# Substitutions in a nanobody against a phage tail assembly chaperone

Target, a Clostridiaceae phage tail assembly chaperone protein (E, or 41 or 14), possibly a single domain of it: MARKISVKPVERIELEFADGTKKDILFSAASVATLDEEFDGALKVVSKIQTQPYETGAKIIYAGMKVCDDSITLDEVKALTVEMPFDIIMELIEEFTNNLSKTMNKKDIGAFKKDFIKEILQNMK

Starting nanobody (VHH): QVQLQESGGGLVQPGGSLRLSCAASGDTGYPLYSGWYRQAPGHQRELVAVKTVGIDLDYTESVKGRFTISRDNARKMVYLQMNSLKPEDTAVYYCNAQYFYSSGGKDYQTNYWGQGTQVTVSS

The predicted pose of the binder on its target:
């Protein structure tokens, strides 16, 4: 008995810069793997949004761009993000985090949420 | 520089619903998280619900499935939909938000609290 699985492709995001340069981003299991392999894990990168939003954004955008262009480097992405409006960087972070729960098991997401809430409560003044 | 103003509180019968609103005004930065807290007389302020960038973080167990947090960044509004209200939900509800700012070559974050709105669930 064959088991049917429908595959819905992950939608690409295209960034277009003022000089006509275009860069594709794909937030998928592969981008999570890049963060796991290069930066101590996707959840640890996301945990730094509150204190290091530009650095967090550069790493997340890099991970998404690397899926589409394996030759890209973090330094190249950092240079691109310096020129980006902050609200665009945060929009891309939100797109990644919305996708993250679909690519990670619920136990890992639940543990992250518990630790993150604990940090918020400890830092209330 | 930022003021958070809650509205939508009041008196409601058990099983009823209320929708709390929190309007932000002033020089708001980028909202990193938004939350609702509550405090009943004689109790410590407790977290009810928190939403951060792209993720609903959690709800306290006593409200899970009954309350829903949402955020409208364009209108600078945060909402708490409260369904199936119980007498133990009676409290002052406070809006809280953390904003990120980048100004004068410096990055920083600042938390703000609203003044609170009373919710009373009376049988």
């Amino acid at each position: 008995m064959a088991r049917k699985i429908s595959v819905k492709p992950v939608e690409r995001i295209e960034l277009e810069f003022a000089d006509g340069t275009k860069k594709d981003i794909l937030f998928s299991a592969a981008s999570v793997a890049t963060l796991d392999e290069e930066f101590d894990g996707a959840l640890k990168v996301v945990s730094k949004i509150q204190t290091q939003p530009y650095e967090t954004g550069a790493k997340i955008i890099y991970a998404g761009m690397k899926v589409c262009d394996d030759s890209i480097t973090l330094d190249e992405v950092k240079a691109l993000t310096v020129e980006m409006p902050f609200d665009i960087i945060m929009e891309l972070i939100e797109e990644f985090t919305n996708n993250l729960s679909k690519t990670m098991n619920k136990k890992d997401i639940g543990a992250f949420k518990k630790d993150f809430i604990k940090e918020i409560l400890q830092n209330m003044k | 520089q930022v003021q958070l103003q809650e509205s939508g509180g009041g008196l409601v019968q058990p099983g009823g619903s209320l929708r709390l609103s929190c309007a932000a005004s002033g020089d708001t930065g980028y909202p990193l998280y938004s939350g609702w807290y509550r405090q009943a007389p004689g109790h410590q302020r407790e977290l009810v619900a928190v939403k951060t960038v792209g993720i609903d973080l959690d709800y306290t167990e006593s409200v899970k499935g009954r309350f829903t947090i949402s955020r409208d960044n364009a209108r600078k509004m945060v909402y708490l939909q409260m369904n199936s209200l119980k007498p133990e939900d009676t409290a002052v509800y406070y809006c809280n938000a953390q904003y990120f700012y980048s100004s004068g070559g410096k990055d920083y974050q600042t938390n703000y609290w609203g003044q609170g709105t009373q919710v009373t669930v009376s049988s």

The site was helical. The binder's CDR1 and CDR3 loops covered a patch including target Gln50, Pro53, Tyr54, Phe86 and Met90. CDR2 reached from target Glu94 and Thr97 to Phe116 and Ile117, while the framework met target Leu121 and Met124. Numbering is sequential along each chain rather than following an antibody scheme.

All structures and outcomes here were predicted by a model, not measured in an experiment. Each variant was compared with the baseline, the best design up to that point.

## G104Y

The CDR3 substitution G104Y made no real difference to the calculation. Neither glycine nor tyrosine kept a consistent contact with the target, so the added ring probably had nothing to engage.

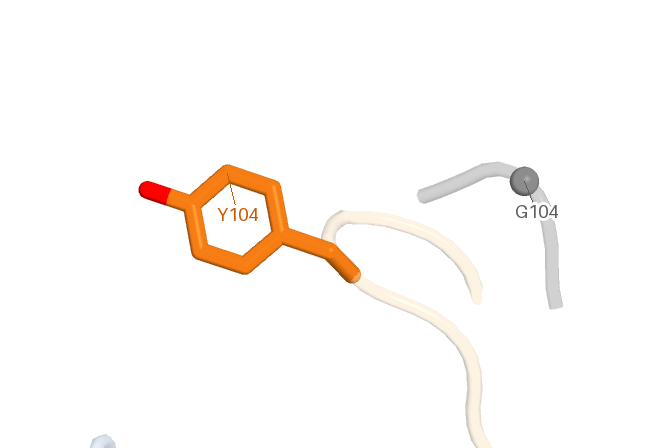
G104Y, with the old binder overlaid on the new pose, the old residue gray and the new orange; target residues, blue elsewhere, are too distant to appear. These views use one predicted model apiece and draw its polar contacts as dashes; the text counts only contacts that most of the models share.

## I55F

In CDR2, I55F came out level with the baseline and was not kept. Isoleucine had rested against target Thr97, and phenylalanine also reached Val46, Phe112, Lys113 and Phe116. Touching more of the target did not by itself improve the design.

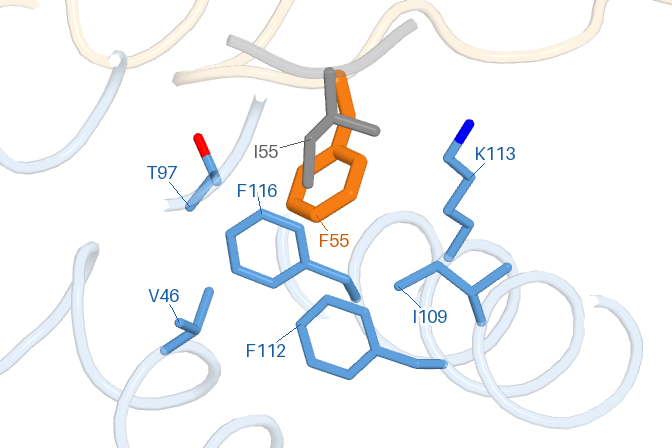
I55F with target Val46, Thr97, Ile109, Phe112, Lys113 and Phe116.

## I55N

At the same position, I55N was disfavored by the calculation. Where isoleucine had met target Thr97, asparagine left the binder without a reliable placement. Since phenylalanine was tolerated, this spot seemed to need a hydrophobic side chain.

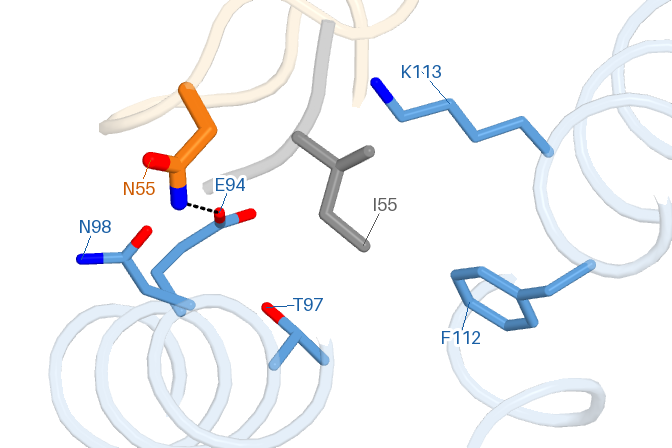
I55N with target Glu94, Thr97, Asn98, Phe112 and Lys113.

## D56Y

The calculation disfavored D56Y, also in CDR2. Aspartate had formed a backbone hydrogen bond with target Lys113, but the variant's pose was uncertain. Losing a negative charge near that lysine, or adding bulk, may have unsettled the loop.

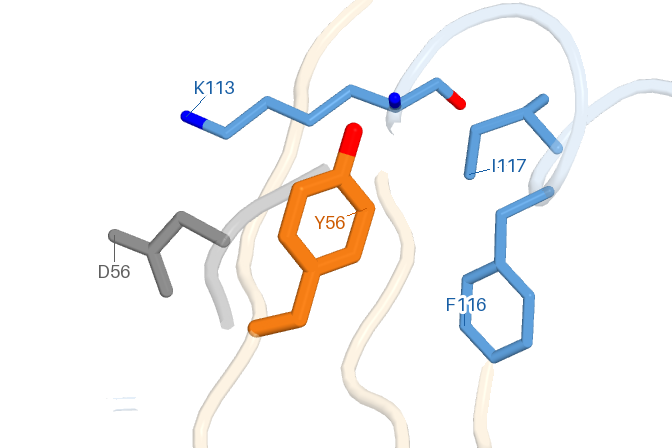
D56Y beside target Lys113, Phe116 and Ile117.

## Y30R and F100Y

Pairing Y30R in CDR1 with F100Y in CDR3 was disfavored. Binder Tyr30 had lain against target Phe86 and Met90 and hydrogen-bonded to Glu94, while binder Phe100 had covered target Pro53, Tyr54 and Phe86. Both replacements were more polar, perhaps a poor match for this surface, but no dependable pose emerged and neither could be blamed alone.

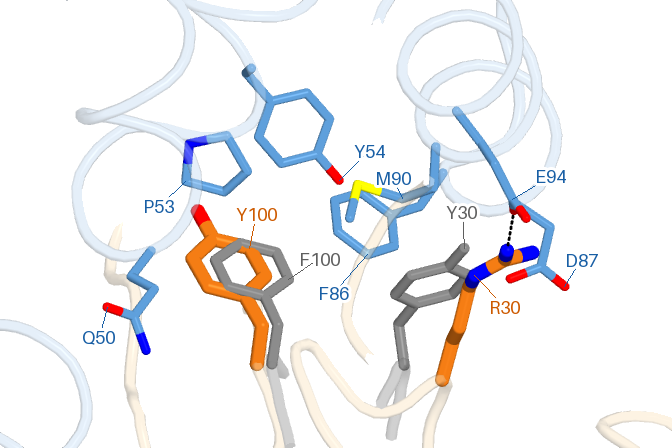
Y30R and F100Y with target residues including Pro53, Tyr54, Phe86, Met90 and Glu94.

## D58K

The calculation was indifferent to the CDR2 charge reversal D58K, so the baseline stood. Both side chains leaned on target Ile117, suggesting that charge mattered little here. Elsewhere, binder Ser102 gained target Phe86, and binder Phe100 lost target Tyr54.

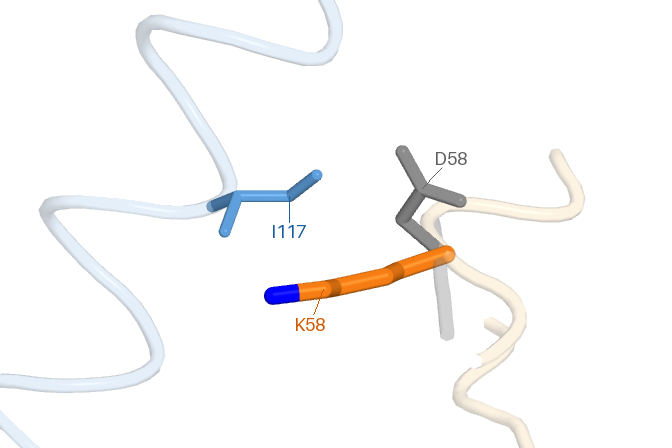
D58K next to target Ile117.

## F100I

F100I in CDR3 was favored by the calculation and became the baseline. Isoleucine retained target Pro53 and Phe86 while exchanging Tyr54 for Gln50. Binder Tyr30 traded target Phe86 for Glu91, and binder Ser102 picked up Phe86. A smaller, branched hydrophobe may have fitted this patch more comfortably than a ring.

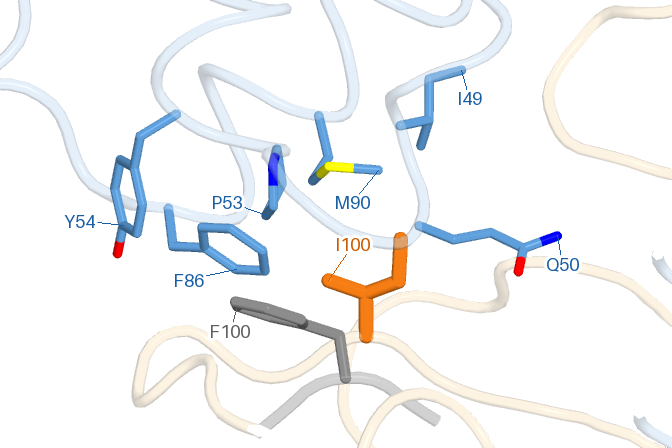
F100I among target Ile49, Gln50, Pro53, Tyr54, Phe86 and Met90.

## Y30N

Y30N, alone in CDR1, was strongly disfavored. The tyrosine had spanned target Asp87, Met90 and Glu91 and hydrogen-bonded to Glu94; without it, the binder could not be placed with confidence. Asparagine was probably too short to supply both the packing and the bond.

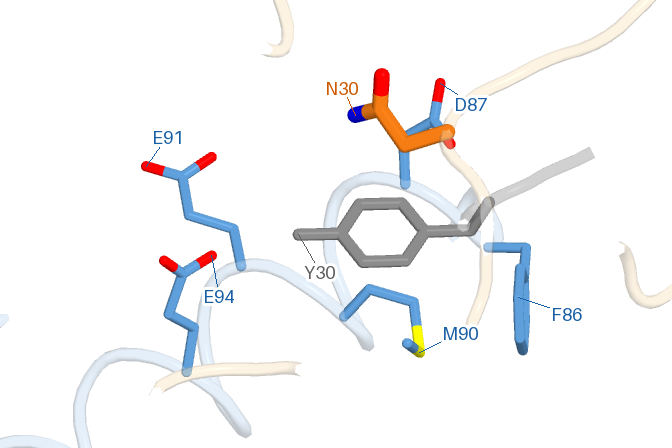
Y30N with target Phe86, Asp87, Met90, Glu91 and Glu94.

## Y108F

Removing a CDR3 hydroxyl with Y108F was neutral, and the tyrosine stayed. It had touched target Gln50, whereas phenylalanine made no lasting contact. Binder Ile100 gained target Met90, so the loss may have been offset or simply unimportant.

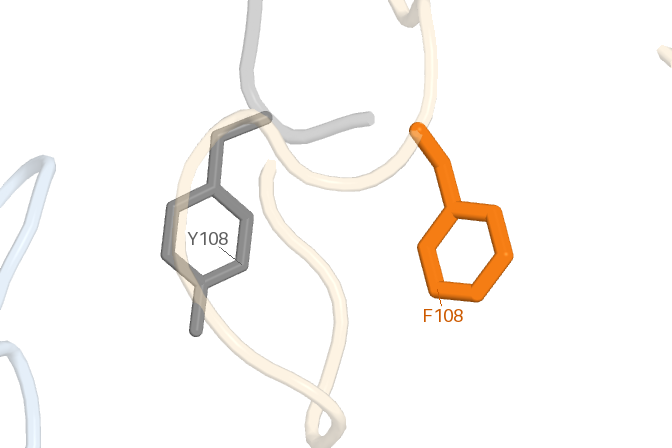
Y108F, with the old binder overlaid on the new pose and no target residue near enough to draw.

## G54S

The calculation strongly disfavored G54S in CDR2. Glycine had made a backbone hydrogen bond to target Glu94, and the serine variant had no trustworthy pose. Serine may have disturbed the loop in this baseline, though the contacts did not reveal how.

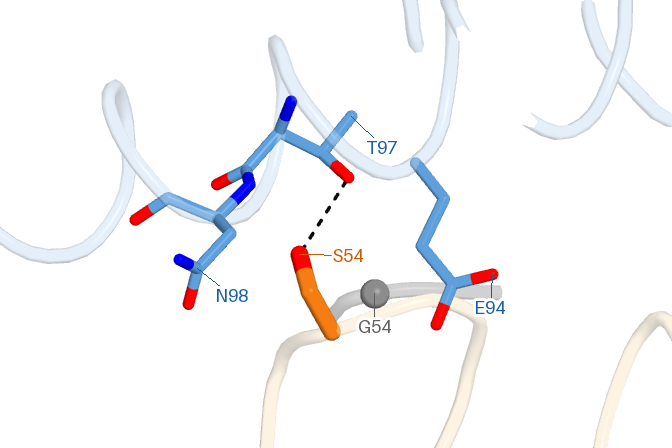
G54S near target Glu94, Thr97 and Asn98.

## V53F

Next door, V53F was favored and carried forward alongside F100I. Valine had touched target Glu94 and made a backbone hydrogen bond to Thr97. Phenylalanine packed against both and extended to target Ile49 and Ile93, plausibly filling hydrophobic space.

The pose also shifted. New contacts included binder Leu32 with target Ile120 and a backbone hydrogen bond between binder Tyr99 and target Gln50. Among the losses, binder Tyr33 and Tyr37 left target Ile120 and Met124, respectively.

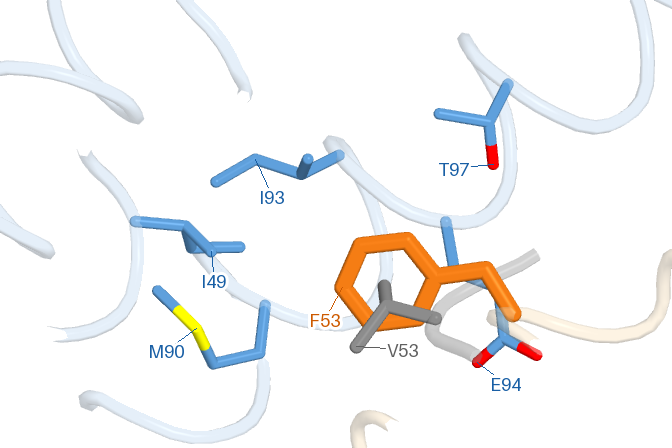
V53F among target Ile49, Met90, Ile93, Glu94 and Thr97.

## Y30T and L57N

Together, Y30T in CDR1 and L57N in CDR2 were heavily disfavored. Binder Tyr30 had engaged target Asp87, Met90, Glu91 and Glu94, and binder Leu57 had sat against target Lys113 and Ile117. The variant's placement was unreliable. Both substitutions removed nonpolar surface, a likely cost, but their effects could not be separated.

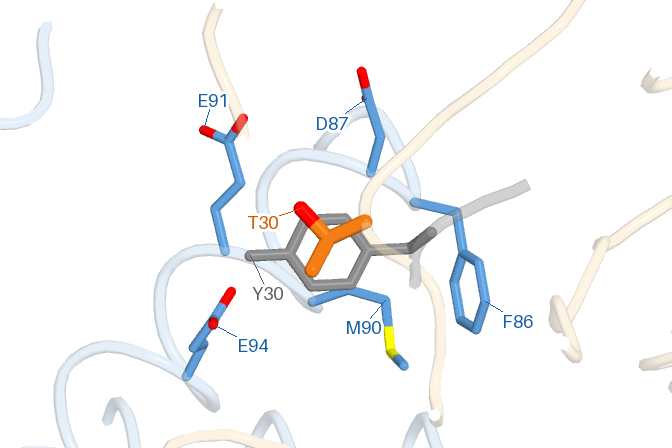
Y30T with target Phe86, Asp87, Met90, Glu91 and Glu94.

## G54D and Y99F

G54D in CDR2 combined with Y99F in CDR3 was strongly favored by the calculation, and both joined the baseline. Binder Asp54 replaced glycine's backbone bond to target Glu94 with packing and hydrogen bonding to Asn98, through backbone and side chain, despite lying near Glu94's negative charge. Binder Phe99 lost tyrosine's backbone bond to target Gln50 and found no stable partner.

Binder Tyr33 and Tyr37 regained target Ile120 and Met124, and binder Ile55 reached target Phe112, although losses included binder Phe53's contact with target Ile93. The bonds to target Asn98 offered a plausible explanation, but neither substitution was tested alone. Despite the serine result, glycine was evidently not essential at binder position 54.

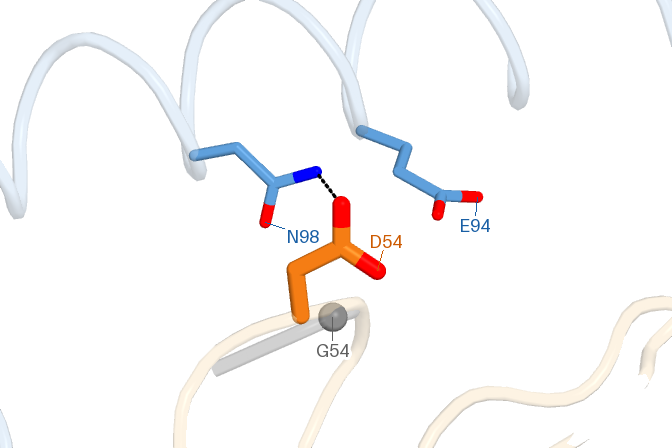
G54D beside target Glu94 and Asn98.

## L57Y

The CDR2 variant L57Y was disfavored. Leucine had nestled against target Lys113, Phe116 and Ile117, whereas tyrosine met only Lys114. Neighboring binder Ile55 also lost target Thr97 and Phe112. Some contacts formed elsewhere, but the ring appeared too bulky for leucine's place.

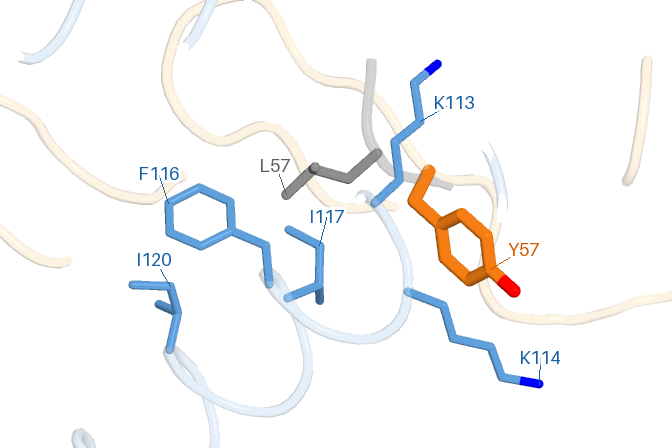
L57Y with target Lys113, Lys114, Phe116, Ile117 and Ile120.

## G104R

In CDR3, the calculation disfavored G104R. Neither residue made a persistent target contact, but nearby binder Ser102 lost its backbone hydrogen bond to target Tyr54. Tyrosine had been tolerated here on an earlier baseline, so an indirect effect of charge seemed more likely than size alone.

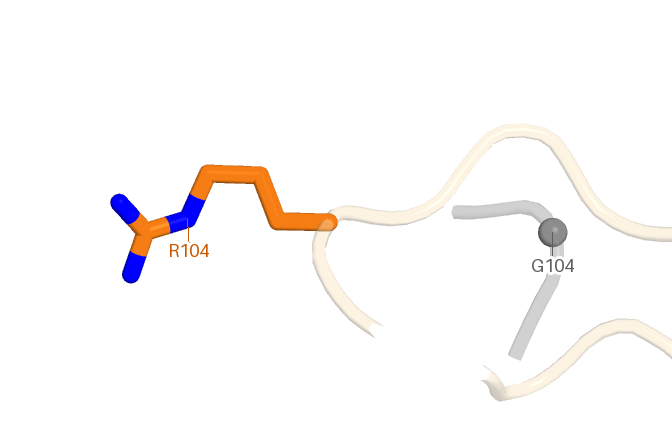
G104R, with the old binder overlaid on the new pose and no target residue within drawing range.

## Q98F

Q98F, another CDR3 substitution, was disfavored by the calculation. Glutamine had hydrogen-bonded to target Asn123 and the backbone of Ile120, while phenylalanine merely rested on Asn123. Contacts also rearranged elsewhere, with binder Tyr30 losing target Asp87 and Glu91. Packing apparently could not replace the amide's bonds.

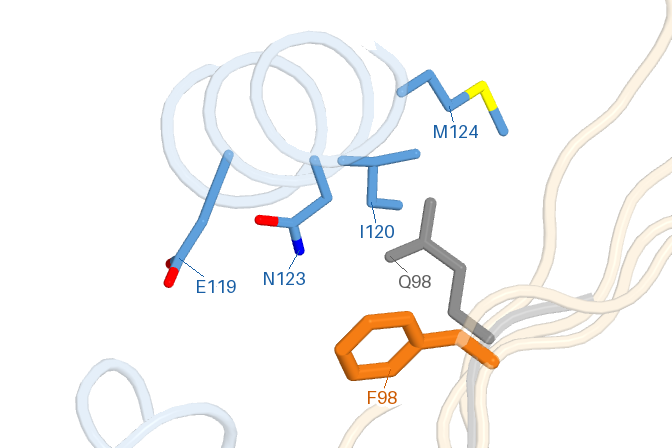
Q98F near target Glu119, Ile120, Asn123 and Met124.

## The resulting design

The best design carried V53F, G54D, Y99F and F100I. The calculation strongly favored it over the start, and its interface was predicted with confidence.

Its sequence: QVQLQESGGGLVQPGGSLRLSCAASGDTGYPLYSGWYRQAPGHQRELVAVKTFDIDLDYTESVKGRFTISRDNARKMVYLQMNSLKPEDTAVYYCNAQFIYSSGGKDYQTNYWGQGTQVTVSS

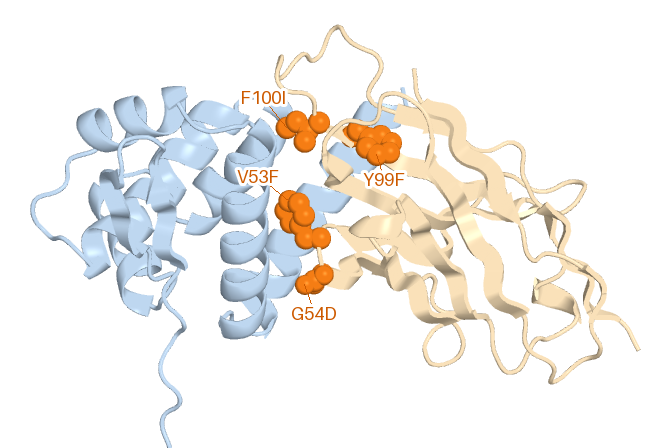
The whole final complex, with the target pale blue, the binder pale orange and side chains that differ from the start as orange spheres.

## What this target wants from a binder

The predictions favored hydrophobic side chains sized to their positions. In CDR2, that meant phenylalanine at 53 against target Ile49, Glu94 and Thr97, isoleucine or phenylalanine at 55 near Thr97 and Phe112, and leucine at 57 against Lys113, Phe116 and Ile117. In CDR3, isoleucine was preferred to phenylalanine at 100, beside target Phe86.

Polar contacts completed the modelled interface. Binder Tyr30 hydrogen-bonded to target Glu94, which also formed a salt bridge with framework Arg71. Binder Gln98 bonded to target Ile120 and Asn123, binder Asp56 to target Lys113, and binder Asp54, favored together with Y99F, to target Asn98.

On the binder, the predictions argued against replacing Tyr30, putting asparagine at 55, or adding aromatic rings at 56, 57 or 98. They also disfavored serine at 54 and arginine at 104. D58K, G104Y and Y108F were tolerated but offered no computed gain.